# Fitting a minibinder to a YdeI/OmpD-associated protein

How do you grip a protein surface that is already comfortable in water? Our target, a YdeI/OmpD-associated family protein from Acidobacteriota, offers a site of strands, helices and loops rich in charged and polar side chains. A binder has to displace water from these groups and give them something worthwhile in return.

The target sequence is: MADKQTFEAVLEKHPKMDAAGITIPFDVEKVFGKRRVPVVIEINGEQYRTTIAHMGGKYSVHTPKEYRTRAGIAPGERIVITLWQDLEKRSVKLPKDLAKALKTIPEGLKTWEKLSYTTQKERVRSVESAKQPETRIRRIQKIVDSMRPNRANRDDRHSP

Our starting design is a three-helix minibinder of 81 residues: QDEDEDEDEDESDIIDAFFDALFDLLAEIDEQNLNPFAAAEKFDELFERIERSGLSRESKRDLIRYVIRYFEDYLRDEDEQ

Predicted structure:
């Protein structure tokens, strides 16, 4: 049984930036054993993998605009949140077309797996946020090109 | 300047990505028990990404100050252990 925590809170607008988050009303360190905790949050049946942060004795999670739209919530609303510790190794789902493109270069998937979670997430977001098919293809190609080994063609034989 | 002008990202989307990155980074640093110099290198990478972003100068400054506050608080937590 997952160690789920359910509580009510107001979705808080950030005072200076166009951002919103939720203050966690319980002692996160007591419940989870640490102050910065990868979690899954669930609001209105919609899940988002995020991380509890700690600053100034306050625990919070960030709620991206995309997630708020999907969950149907807005700053100022009182909401019911369920969260639990995310014990699975964080991984980014690789879109099939990006995966195919990576397979066309030597060790492309292996090189991808060496990237940090944050870098993988950012690159996949760039691909998936493309509105036009041509833009998506261009962004995929740019990612693949940045990961292509220098002198990856057969010119990089034993001579250099 | 990117040639994808017709696909400009909303500032809120950029800010959201940086909040997620910051919170994940802090948890990663904490989990790996990185010394302050190694942690600072990770924050330098984050600062570089903020500088290269399409955010306004004012938004970049506000976000950088916010990231610094979280890092300062993280260091304070470590001193209190």
């Amino acid at each position: 049984m997952a160690d789920k925590q359910t509580f009510e809170a107001v979705l808080e607008k950030h005072p200076k930036m166009d951002a919103a988050g939720i203050t966690i009303p319980f002692d996160v360190e007591k419940v989870f054993g640490k102050r910065r905790v990868p979690v899954v949050i669930e609001i209105n049946g919609e899940q988002y993998r995020t991380t509890i942060a700690h600053m100034g004795g306050k625990y919070s999670v960030h709620t991206p605009k995309e997630y708020r739209t999907r969950a149907g919530i807005a700053p100022g609303e009182r909401i019911v949140i369920t969260l639990w510790q995310d014990l699975e190794k964080r991984s980014v789902k690789l879109p099939k077309d990006l995966a195919k493109a990576l397979k066309t270069i030597p060790e492309g998937l292996k090189t991808w797996e060496k990237l940090s979670y944050t870098t993988q997430k950012e690159r996949v977001r760039s691909v998936e946020s493309a509105k036009q098919p041509e833009t998506r293809i261009r962004r995929i190609q740019k990612i693949v090109d940045s990961m292509r080994p220098n002198r990856a063609n057969r010119d990089d034989r034993h001579s250099p | 300047q990117d040639e994808d002008e017709d696909e400009d990202e909303d500032e809120s989307d950029i800010i959201d990505a940086f909040f997620d990155a910051l919170f994940d980074l802090l948890a990663e640093i904490d989990e790996q028990n990185l010394n302050p110099f190694a942690a600072a290198e990770k924050f330098d990478e984050l600062f570089e990404r903020i500088e290269r972003s399409g955010l306004s100068r004012e938004s970049k400054r506000d976000l950088i100050r916010y990231v610094i506050r979280y890092f300062e608080d993280y260091l304070r937590d470590e001193d209190e252990q």

Nothing here is measured in a laboratory: the structures are predicted, and every effect is judged by computation. Each mutant is made from the best design so far and compared with it, and a mutation is carried forward only if it improves on that design.

## The strands and their neighboring loops

We begin with F19I, in the binder's first helix, where the phenylalanine lies against the target's H14, M17, A19 and H62. This mutation is predicted to stabilize the complex, so we carry it forward.

Of those partners, isoleucine keeps only H62. Elsewhere, the hydrogen bond to target T51 passes from binder D24 to the backbone of F23, D24 meets target Y117, and binder S12 bonds to target K65, while some packing against target R36 disappears. Perhaps the smaller side chain lets the helix settle more comfortably. A residue can touch less while the design as a whole improves.

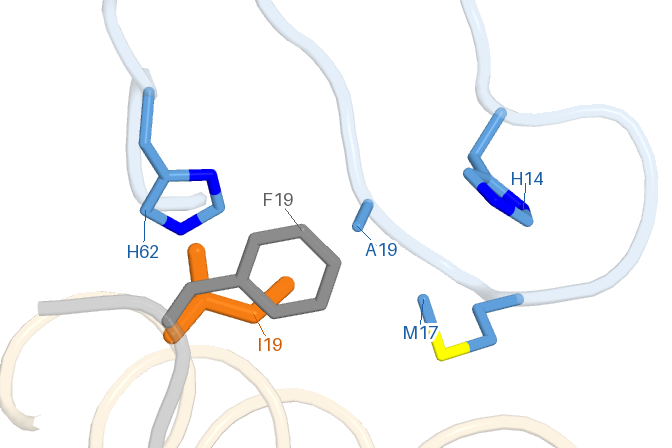
F19I, with the old side chain in gray, the new one in orange, and target residues H14, M17, A19 and H62 in blue. These views use one predicted model apiece and draw its polar contacts as dashes; a bond that most other predictions lack is treated as absent in the text.

Now consider D73L in the third helix. The aspartate rests on target H54 and M55 and forms hydrogen bonds to H54 and the backbone of G56. The prediction is a less stable complex, and D73 stays. Leucine touches M55 and G56, but its side chain cannot form hydrogen bonds, and the nearby salt bridge from binder D77 to target R36 also goes. Nonpolar contact seems a poor exchange for these polar links.

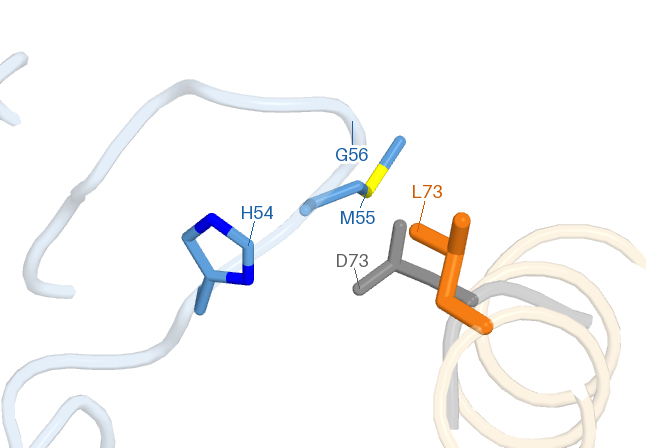
D73L beside target residues H54, M55 and G56.

One turn along, R76Q replaces an arginine that has no lasting contact with the target. Predicted stability is essentially unchanged, so we keep R76. Glutamine finds no regular partner either, which probably explains why removing the charge matters so little.

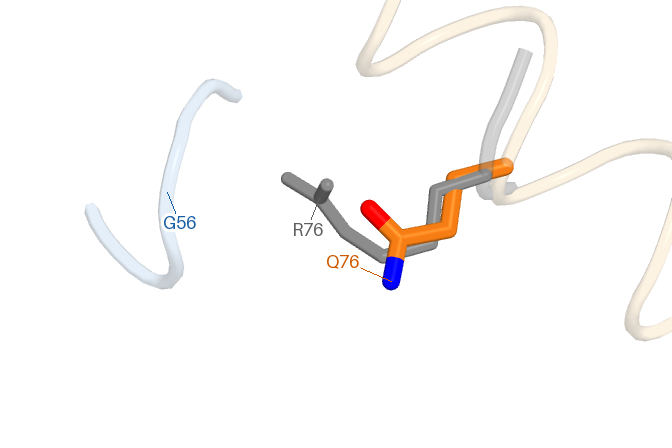
R76Q, shown with target G56.

## Along the first helix

E28D shortens a glutamate that hydrogen-bonds to target T118. The complex is predicted to be about as stable as before, and the mutation is set aside. Aspartate pairs with target R90 instead, while the binder's links from S12 to target K65 and from D77 to target R36 drop out. Gains and losses may simply cancel.

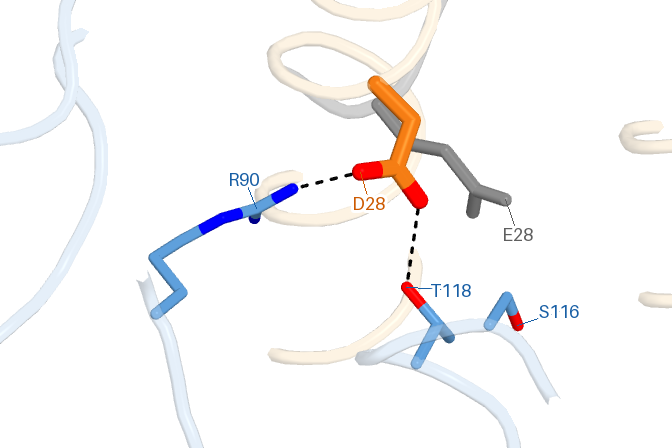
E28D among target residues R90, S116 and T118.

What about F23Q? This phenylalanine covers T51, A53, V61 and H62 on the target's strands, and its backbone hydrogen-bonds to T51. The change is predicted to destabilize the complex, so F23 remains. Glutamine still touches T51 and A53 but loses V61, H62 and the backbone bond. A flexible, polar side chain apparently cannot cover this patch as a broad ring does.

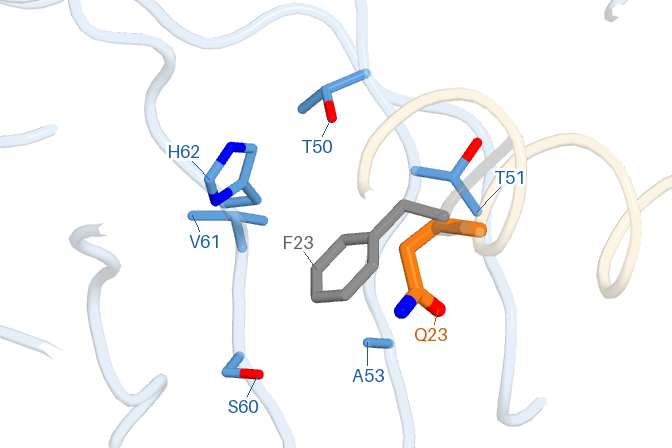
F23Q with target residues T50, T51, A53, S60, V61 and H62.

With E31D, we trim a glutamate that only grazes target P38 and R90. The predicted effect is neutral, and we stay with E31. Aspartate makes no persistent contact, but there is presumably little here to lose.

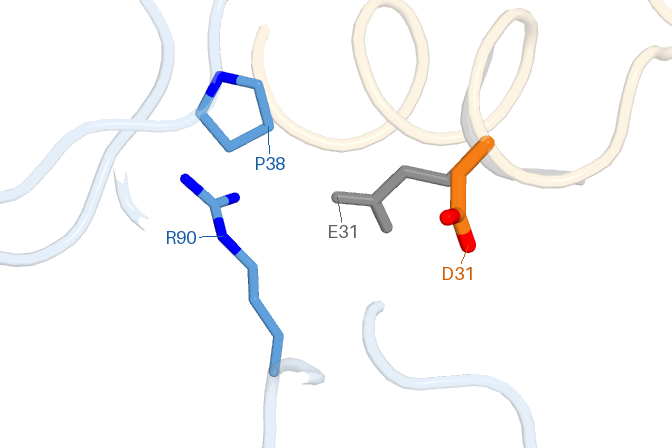
E31D near target residues P38 and R90.

## The loop around target M17

Back on the binder's third helix, Y66H alters a tyrosine that leans on target H14 and M17. Modelled stability hardly moves, and tyrosine is retained. The smaller histidine ring holds on to M17 and lets go of H14, suggesting that this contact with H14 contributes little.

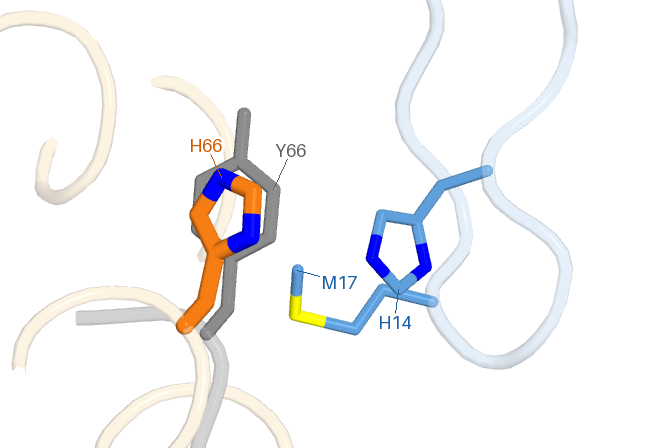
Y66H alongside target residues H14 and M17.

Nearby, D62T replaces an aspartate lying against target K16 and M17. It is predicted neither to stabilize nor to destabilize the complex appreciably, so it is not adopted. Threonine touches the same residues. You might expect an acid beside a lysine to matter, but this aspartate has no salt bridge to give up, and its charge looks dispensable.

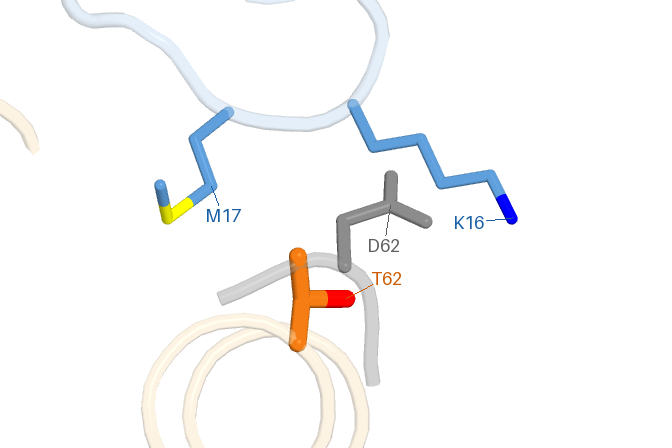
D62T alongside target residues K16 and M17.

## The target's helical face

R49L takes us to the binder's second helix, where the arginine presses against target E122 and forms a salt bridge with it. The mutation is predicted to stabilize the complex, and F19I/R49L becomes the best design so far.

Leucine gives up the salt bridge but packs against both T118 and E122. Binder F18 now reaches E122 as well, D20 rests against target Y48, and the hydrogen bond to target T51 returns from F23 to D24. Why might this help? A salt bridge must repay the cost of taking its charges out of water, whereas leucine can cheaply cover the carbon portions of polar side chains. That, together with the neighboring adjustments, is a plausible explanation.

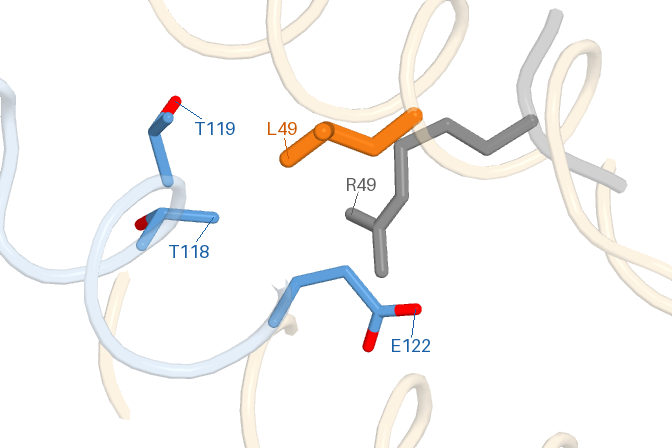
R49L with target residues T118, T119 and E122.

In the binder's acidic N-terminal tail, E9D shortens a glutamate that forms a salt bridge with target R125. Predicted stability stays level, and E9 is kept. Aspartate retains R125, adds a salt bridge to target R139 and hydrogen-bonds to S129, but binder E7 loses its hold on target A130 and K131. The tail may just be trading one attachment for another.

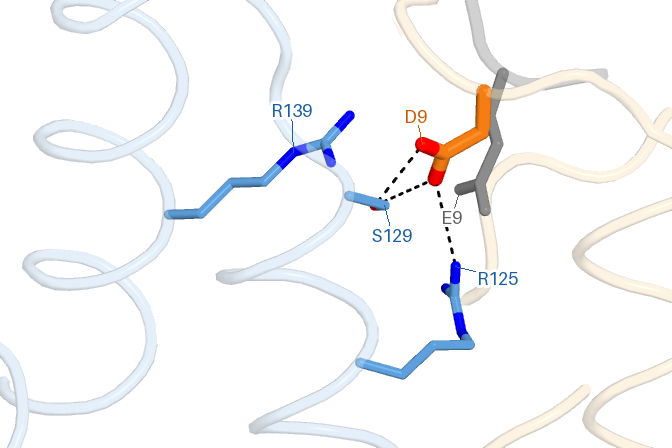
E9D with target residues R125, S129 and R139.

## The polar flanks of the site

D77E lengthens a third-helix aspartate that forms salt bridges with target R35 and R36 and a hydrogen bond with H54. The computed result is a tie, leaving D77 in place. Glutamate preserves all of these interactions, probably because the flexible arginines accommodate either length of acid.

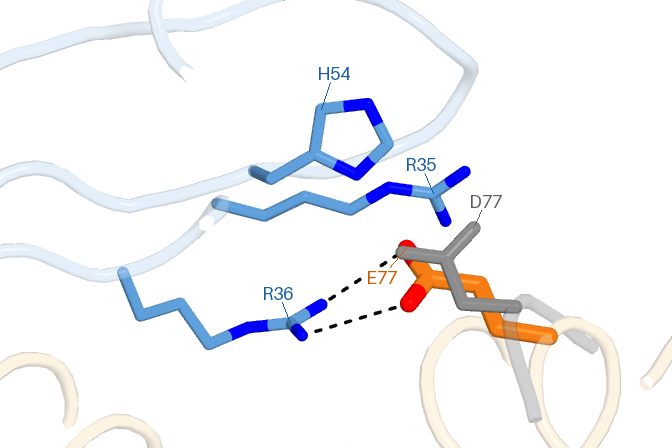
D77E beside target residues R35, R36 and H54.

On the second helix, E45R changes a glutamate that accepts hydrogen bonds from target S116 and T119. This mutation is predicted to destabilize the complex severely, and we discard it.

Arginine keeps a bond to T119 but loses S116, and binder E7 comes away from target A130 and K131. Notice that S116 and T119 sit at the start of a target helix, an environment that generally suits a negative charge. A longer, positive side chain probably fits poorly there, although this mutant cannot separate charge from size.

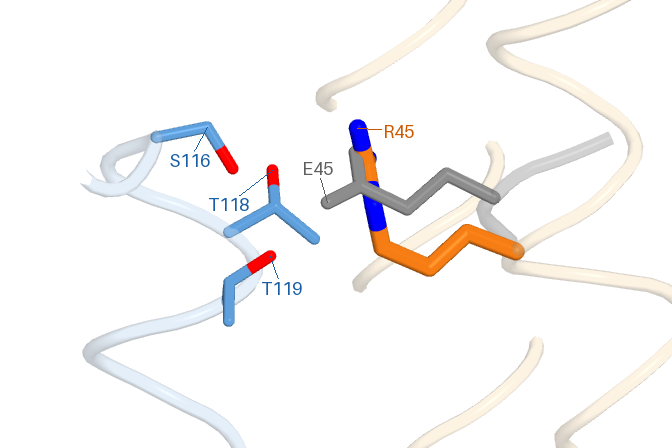
E45R with target residues S116, T118 and T119.

## The strand patch around target V61

We return to the first helix for F23L, where the phenylalanine spans target T51, A53, V61 and H62. Leucine is predicted to destabilize the complex, so the ring stays. Like glutamine, it reaches T51 and A53 and misses V61 and H62. Since a polar and a nonpolar replacement fall short in the same way, the likely requirement is the ring's size and shape, beyond hydrophobicity alone.

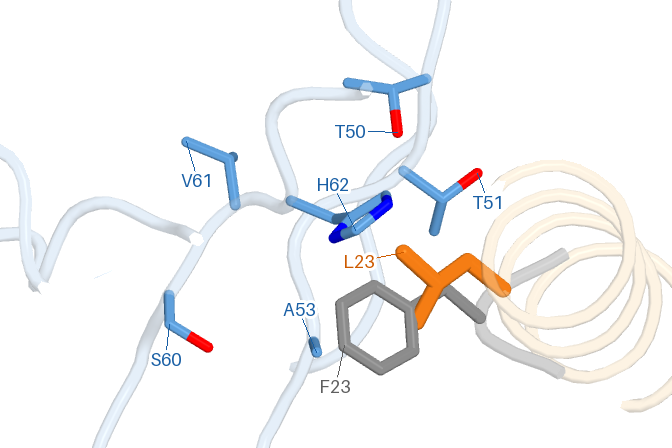
F23L with target residues T50, T51, A53, S60, V61 and H62.

## The binder's N-terminal tail

E7D shortens a glutamate that lies along target A130, K131, Q132 and T135 and hydrogen-bonds to the backbone of K131 and Q132. The prediction shows no real change in stability, and E7 remains. Aspartate keeps the backbone bonds and, although it packs less extensively, adds a hydrogen bond to T135. Either acid seems able to serve this loop.

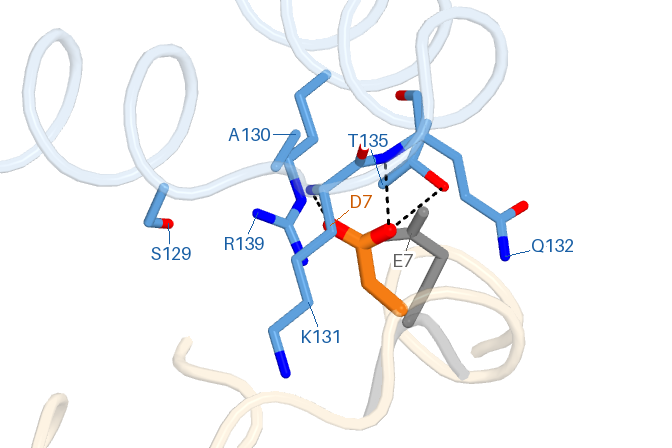
E7D with target residues S129, A130, K131, Q132, T135 and R139.

D2N removes the charge from an aspartate with no consistent partner on the target. It leaves predicted stability about where it is and is not taken up. Asparagine is equally unattached, so this position probably lies outside the working interface.

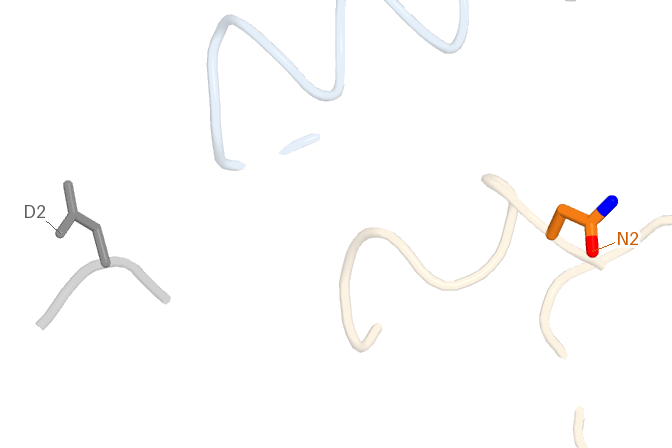
D2N, with the old binder superimposed on the new pose and no target residue near enough to draw.

## What the surface asks of a binder

The best design overall is F19I/R49L. Its interface is modelled with confidence, and its complex is predicted to be more stable than that of the starting design.

Its sequence is: QDEDEDEDEDESDIIDAFIDALFDLLAEIDEQNLNPFAAAEKFDELFELIERSGLSRESKRDLIRYVIRYFEDYLRDEDEQ

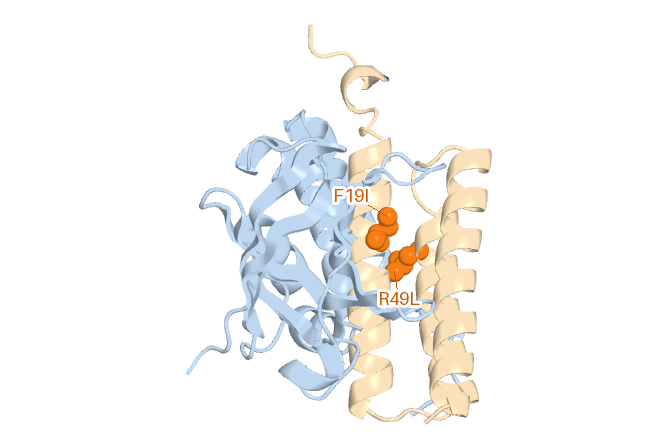
The whole final complex, with the target in pale blue, the binder in pale orange, and the side chains changed by F19I/R49L as orange spheres.

So what should you take away? The predictions favor nonpolar side chains matched to their particular spots: phenylalanine at binder position 23 across the target's strands, the more compact isoleucine at 19 against target H62, and leucine at 49 against target T118 and E122. Around these, they favor acids that accept specific hydrogen bonds, above all binder E45 at target S116 and T119, and also binder D73 at the backbone of target G56.

Either acid appears to serve at binder positions 7, 9 and 77, and the substitutions tried at 2, 28, 31, 62, 66 and 76 make little predicted difference. The predictions argue against arginine at 45, leucine at 73, and replacing the ring at 23 with glutamine or leucine. On this charged surface, they favor side chains that fit the local shape and hydrogen-bonding pattern over simply adding salt bridges.